# Design review: a minibinder for the PA2567 GAF domain

The binder covered a mostly helical surface on the GAF domain of PA2567, a cyclic di-GMP phosphodiesterase from Pseudomonas aeruginosa. Helices from the two ends of the domain formed this site, presenting a mix of hydrophobic, polar and charged side chains.

Target sequence: DEVFEEILAAATSYFQTPIALISILDHQRQWFRASIGLDIRQTPRRDSFCAYAILGKGVFEVADATLDPRFRDNPYVQGEPRIRFYAGAPLATAEGLNLGSLCVIDREPRGPLAERDVAMLEHFARLVMA

Starting 78-residue minibinder: MSKRERRRFLYRRVIGLLLLLIKKEKNEEEENEEEDEMIEEYAEEVRENAEEIKSIYSKEFFEFLMDLIEEFERRRRR

The two are predicted to dock like this:
Amino acid sequence: DEVFEEILAAATSYFQTPIALISILDHQRQWFRASIGLDIRQTPRRDSFCAYAILGKGVFEVADATLDPRFRDNPYVQGEPRIRFYAGAPLATAEGLNLGSLCVIDREPRGPLAERDVAMLEHFARLVMA
Amino acid sequence: MSKRERRRFLYRRVIGLLLLLIKKEKNEEEENEEEDEMIEEYAEEVRENAEEIKSIYSKEFFEFLMDLIEEFERRRRR
Repeated sequence: DEVFEEILAAATSYFQTPIALISILDHQRQWFRASIGLDIRQTPRRDSFCAYAILGKGVFEVADATLDPRFRDNPYVQGEPRIRFYAGAPLATAEGLNLGSLCVIDREPRGPLAERDVAMLEHFARLVMA
Repeated sequence: MSKRERRRFLYRRVIGLLLLLIKKEKNEEEENEEEDEMIEEYAEEVRENAEEIKSIYSKEFFEFLMDLIEEFERRRRR
């Protein structure tokens, strides 16, 4: 727990985002194992960005959620926290199973992360799983 | 030290070092000798355990961490 909070603090500092989450998915829900900047502890899976982040191996990015058909009507985009930018690295087990994501979220749109910043998010995700 | 205890020890050093290095990068005006000494200590431990850290985390992560350490060391020499 304390270690996860430390990783999220490093992530918010590095990316200069107001929100960072360690989220875990099950068949119906998204659970926040740790969070900075967001008071809710869970959402339906259907409302998560994380469900998309776990579909691949790399960082999943949404530059502006209001412009993305998958998310523009999402309750967390249209209402609080008014998500605009999302970047999530999958939390993969040694066997390659993606359990969830480590993500950073901003209320302002952002352009694509540079390669170094993508790598940094992936490094944070690997530290979570260690 | 058991294998589990050793992995936890290295994990805490890697996390602690990364947090301190990020803090220095974002708040570079502030000097804090205690933090600088911790960075130097943790950096030595990372170097001494390079192969194990590469095995646990990856070569790419180790090189990234070393880049941050070396940048800190360059700034400190100035």

All structures and outcomes here were computed, and none was tested in the laboratory. A script chose the replacements, always in the binder, and each mutant was built from and compared with the incumbent, the best design up to that point.

## Helix 1 and the end of helix 2

In L20G/K26E/Y57F, the original Leu20 had no steady partner, Lys26 lay against target Tyr14, and Tyr57 rested on target Leu127 and Ala130. Predicted affinity probably decreased, and the starting design stayed. The mutant could not be placed reliably on the target. Glycine may have destabilized helix 1, but no replacement could be singled out.

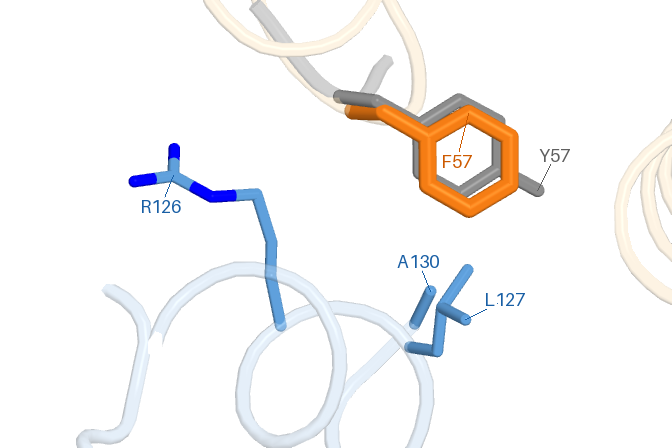
Y57F beside target Arg126, Leu127 and Ala130, with the old side chain gray, the new one orange and target residues blue. Dashes in these pictures mark polar contacts in a single prediction; the text counts only contacts that most of the models share.

Y11H replaced a helix 1 tyrosine that touched target Val3 and Ala130 and hydrogen-bonded to the backbone of target Leu127. Predicted affinity increased, making this mutant the incumbent. Histidine kept the bond and the Ala130 contact while trading Val3 for packing against Leu127, and binder Ile22 gained target Ser13. The smaller ring probably fitted better beside that backbone.

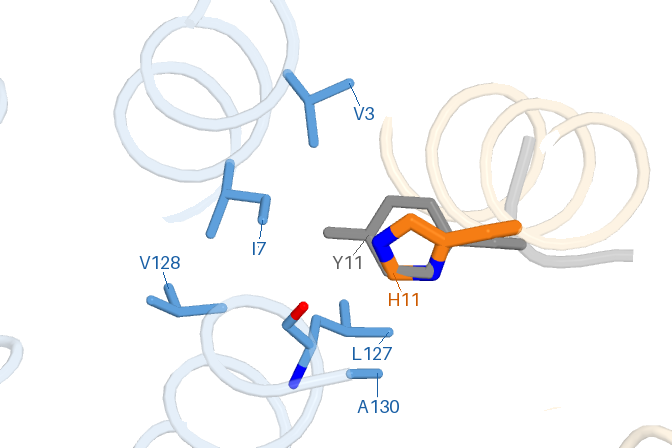
Y11H among target Val3, Ile7, Leu127, Val128 and Ala130.

I15V/E29L/S58G altered Ile15, which met target Ile7 and Leu127, and two loop residues: Glu29, without a steady partner, and Ser58, against target Arg126. A large increase in predicted affinity followed, and all three were kept. Val15 sat against target Val3, Glu6 and Ile7, while neither new loop residue made lasting contact. Binder Leu18 gained target Met120, and binder Lys26 and Glu28 gained target Ser13, though binder Phe64 lost target His123. Valine may have let helix 1 settle closer, but its share was not isolated.

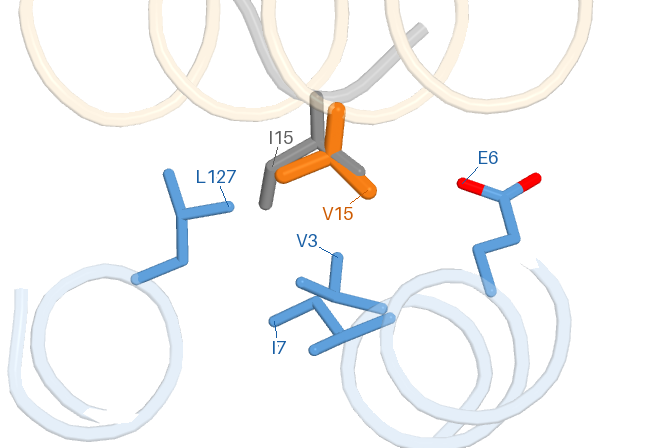
I15V with target Val3, Glu6, Ile7 and Leu127.

## The Ser13 edge of the target and binder helix 3

Before K26Q/E28T/E60Q, Lys26 touched target Ser13 and Tyr14 and bonded to the latter's backbone. Glu28, in the following loop, hydrogen-bonded to target Ser13 and Gln16, and Glu60 in helix 3 leaned on target His123. Predicted affinity decreased sharply, and the incumbent stood. No dependable binding mode emerged, so disruption of the hydrogen bonds at this edge was only a plausible cause.

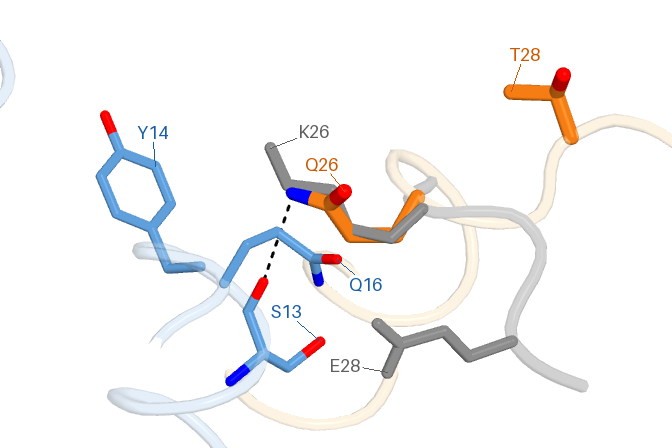
K26Q/E28T near target Ser13, Tyr14 and Gln16.

E60S changed only the glutamate lying against target His123. The mutant showed a large increase in predicted affinity and became the incumbent. Serine merely grazed His123, and the contacts did not explain the gain.

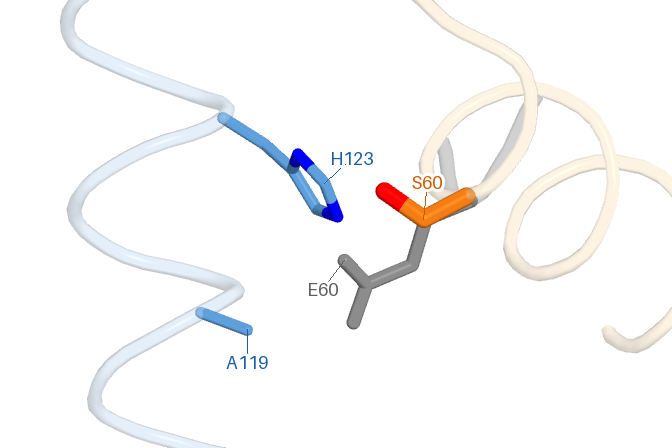
E60S beside target Ala119 and His123.

D67E lengthened a helix 3 side chain that had no regular contact with the target. Predicted affinity was essentially unchanged, so Asp67 stayed. Glu67 formed a salt bridge with target Arg116, and the backbone of binder Ile56 bonded to target Arg126. Such polar pairs may only repay the cost of displacing water.

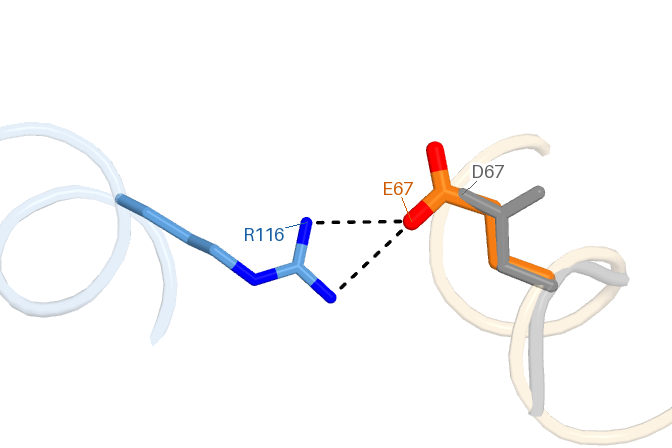
D67E and target Arg116.

K26R/E35I/F64M replaced Lys26, against target Ser13 and Tyr14; Glu35, a helix 2 residue with no steady partner; and Phe64 in helix 3, against target Tyr14, Arg116 and Met120. Predicted affinity increased, and the set was carried forward. Arg26 bonded to the backbones of target Ser13 and Tyr14 and reached Gln16. Met64 lay on target Met120 and His123, while binder Leu18 lost Met120. Flexible methionine may have suited that patch, although it was never tested alone.

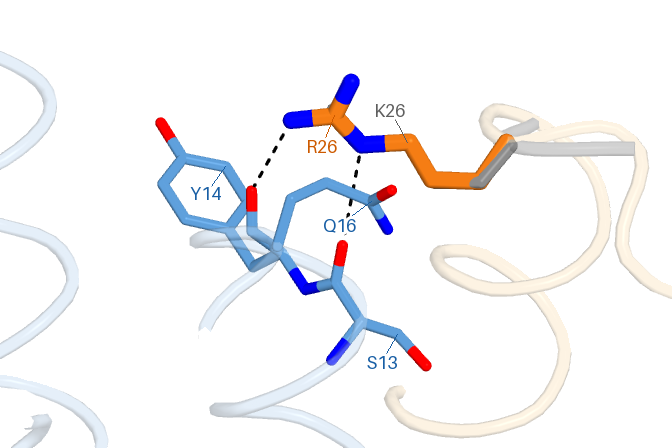
K26R with target Ser13, Tyr14 and Gln16.

S60D put an acid where serine had brushed target His123. Predicted affinity held level, and serine stayed. Aspartate made equally faint contact, and new links from binder His11 to target Ala130 and from binder Lys23 to target Ser13 brought no evident benefit. Removing negative charge therefore seemed an unlikely explanation for the E60S gain.

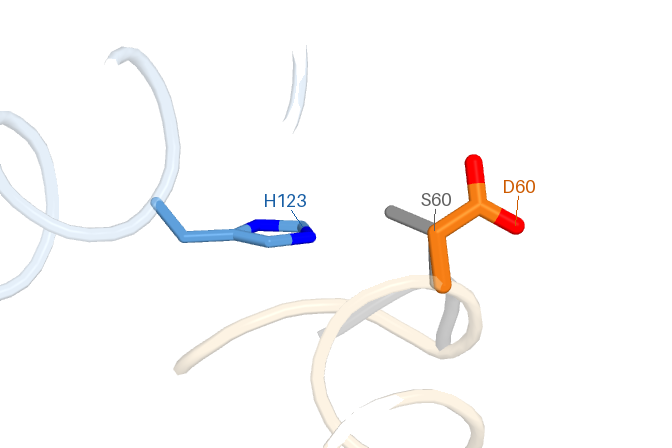
S60D next to target His123.

S60Q exchanged the same lightly touching serine for a longer, neutral amide. Again predicted affinity hardly moved, and the incumbent remained. Glutamine only skimmed target His123, while binder Arg12 lost target Val3 and binder Tyr57 lost its backbone bond to target Arg126. Position 60 appeared tolerant in this background.

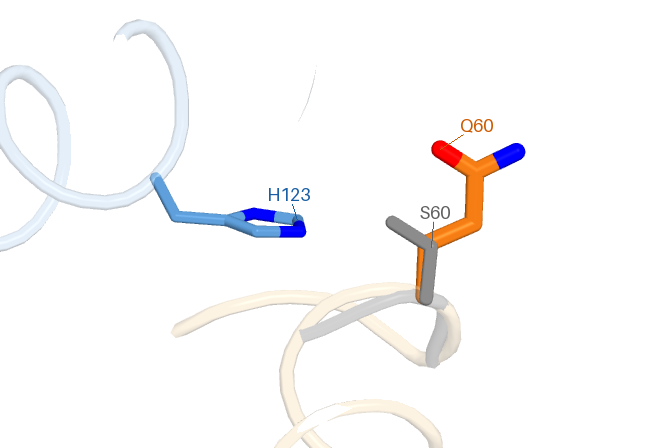
S60Q next to target His123.

## Around target Leu127

H11Y restored tyrosine where histidine touched target Leu127 and bonded to its backbone. A slight decrease in predicted affinity left His11 in place. Tyrosine kept both interactions and added target Val3 and Ala130, but binder Val15 lost target Glu6 and binder Tyr57 lost Ala130. The larger ring may have displaced its neighbors, consistent with the earlier preference for histidine.

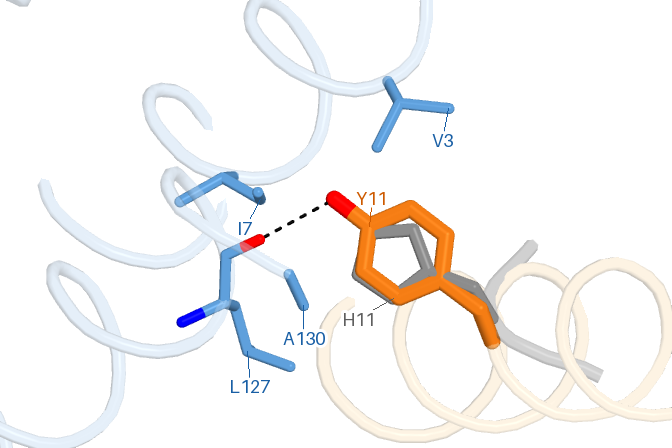
H11Y among target Val3, Ile7, Leu127 and Ala130.

Y57D replaced the helix 2 tyrosine whose ring covered target Leu127 and Ala130 and whose backbone bonded to target Arg126. Predicted affinity decreased, and tyrosine was retained. Aspartate kept only the Leu127 contact, and a short, charged group was probably a poor cover for this hydrophobic patch.

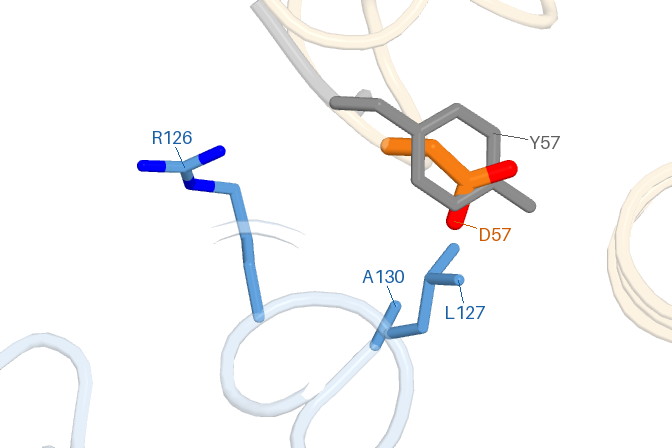
Y57D with target Arg126, Leu127 and Ala130.

## Binder position 26 and target Gln16

R26K returned lysine where arginine bonded to the backbones of target Ser13 and Tyr14 and lay against Gln16. There was no clear change in predicted affinity, so Arg26 stayed. Lysine touched Ser13 and Tyr14 and kept the bond to Tyr14. This suggested that the K26R/E35I/F64M gain owed more to one or both of the other replacements.

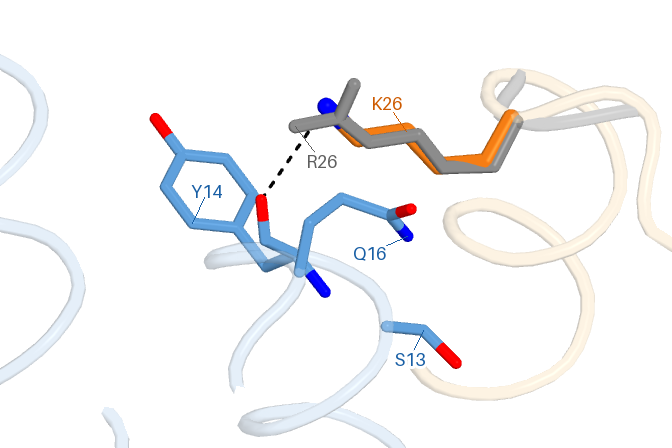
R26K near target Ser13, Tyr14 and Gln16.

R26M swapped that same backbone-bonding arginine for an uncharged chain. Predicted affinity stayed about level, and the incumbent was kept. Methionine touched only target Gln16. Binder Arg12 gained a salt bridge to target Asp1 and binder Lys23 a bond to target Ser13, while binder His11 and Tyr57 lost their hydrogen bonds to the target. Arginine's charge and bonds were apparently dispensable, or compensated elsewhere.

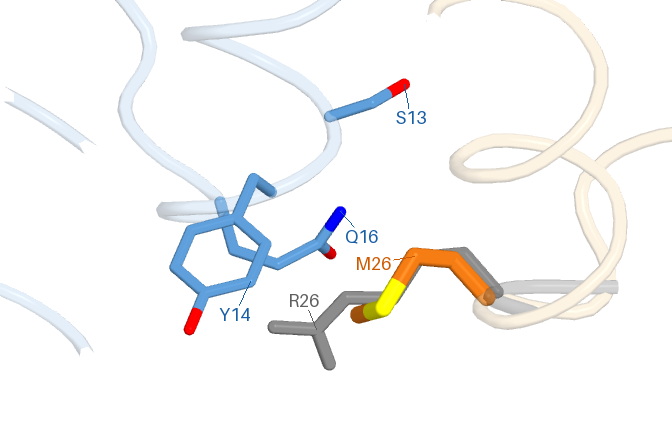
R26M near target Ser13, Tyr14 and Gln16.

## Along the target's first helix

In R12A/E28S/G58E, the original Arg12 of helix 1 formed a salt bridge with target Glu2 and touched Val3. Binder Glu28 bonded to target Ser13 and Gln16, and binder Gly58 grazed target Arg126. Predicted affinity decreased greatly, and the mutant was dropped. Ala12 scarcely reached target Val3 and Glu6, Ser28 had no steady partner, and binder Arg26 and Tyr57 each lost a hydrogen bond. Glu58 formed a salt bridge with target Arg126, which apparently could not offset the losses at both ends of helix 1.

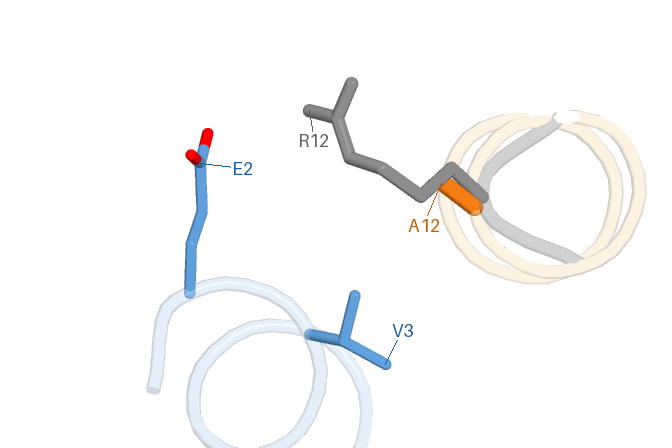
R12A beside target Glu2 and Val3.

G16S/S55K/S60E changed Gly16, lightly touching target Glu6; Ser55, unengaged in helix 2; and Ser60, brushing target His123. Predicted affinity was little altered, and none was adopted. Ser16 hydrogen-bonded to target Glu6, Lys55 stayed unengaged, Glu60 hardly met target His123, and binder Tyr57 lost its backbone bond. Small effects may have cancelled, and the return of Glu60 suggested that serine's earlier advantage depended on context.

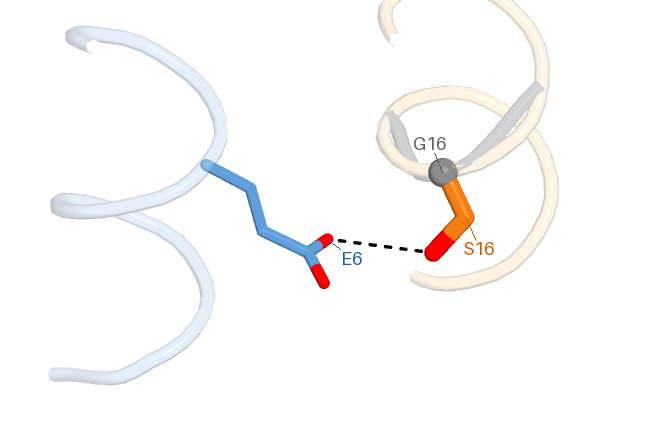
G16S and target Glu6.

V15I/R26E/M64F replaced Val15, against target Glu6 and Ile7; Arg26, engaging target Ser13, Tyr14 and Gln16; and Met64, against target Met120 and His123. The decrease in predicted affinity was large, and the incumbent held. Ile15 touched only target Ile7, Glu26 barely reached target Ser13 and Gln16, and Phe64 met target Tyr14, Arg116 and Met120. Binder Leu18 and Ile22 both lost target Phe124, hinting that helix 1 had shifted, though the responsible replacement remained unknown.

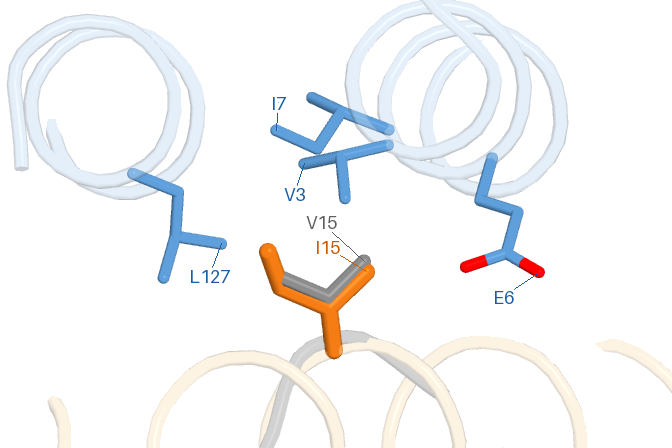
V15I with target Val3, Glu6, Ile7 and Leu127.

## The whole interface

The best design overall was the incumbent established by K26R/E35I/F64M. It carried Y11H/I15V/K26R/E29L/E35I/S58G/E60S/F64M, with a large increase in predicted affinity over the start and a confidently modelled interface.

Final sequence: MSKRERRRFLHRRVVGLLLLLIKKERNELEENEEIDEMIEEYAEEVRENAEEIKSIYGKSFFEMLMDLIEEFERRRRR

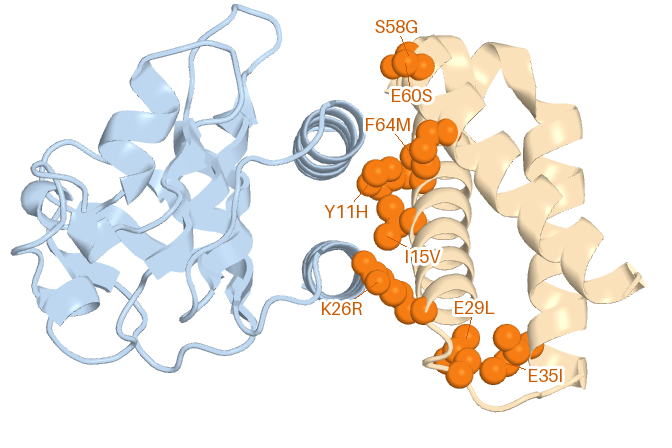
The final complex, with the target pale blue, the binder pale orange and side chains that differ from the start shown as orange spheres.

The predictions favored a hydrophobic center with polar ends. Binder Val15, Leu18, Leu19 and Ile22 covered target Ile7, Ala10, Tyr14 and Phe124, while binder Tyr57, Phe61 and Met64 covered target Met120, His123, Leu127 and Ala130. Single replacements supported histidine over tyrosine at binder position 11, tyrosine over aspartate at 57, and serine at 60, although other polar residues later matched it. Compact valine at 15, flexible methionine at 64, and the charged anchors Arg12 and Glu28 drew support only from combined mutants. Position 26 accepted the long chains of arginine, lysine and methionine.

The predictions argued against aspartate at 57 and, less directly, against glutamate at 26 or shortening the side chains at 12 and 28. Extra salt bridges and hydrogen bonds at the rim were not enough to increase predicted affinity.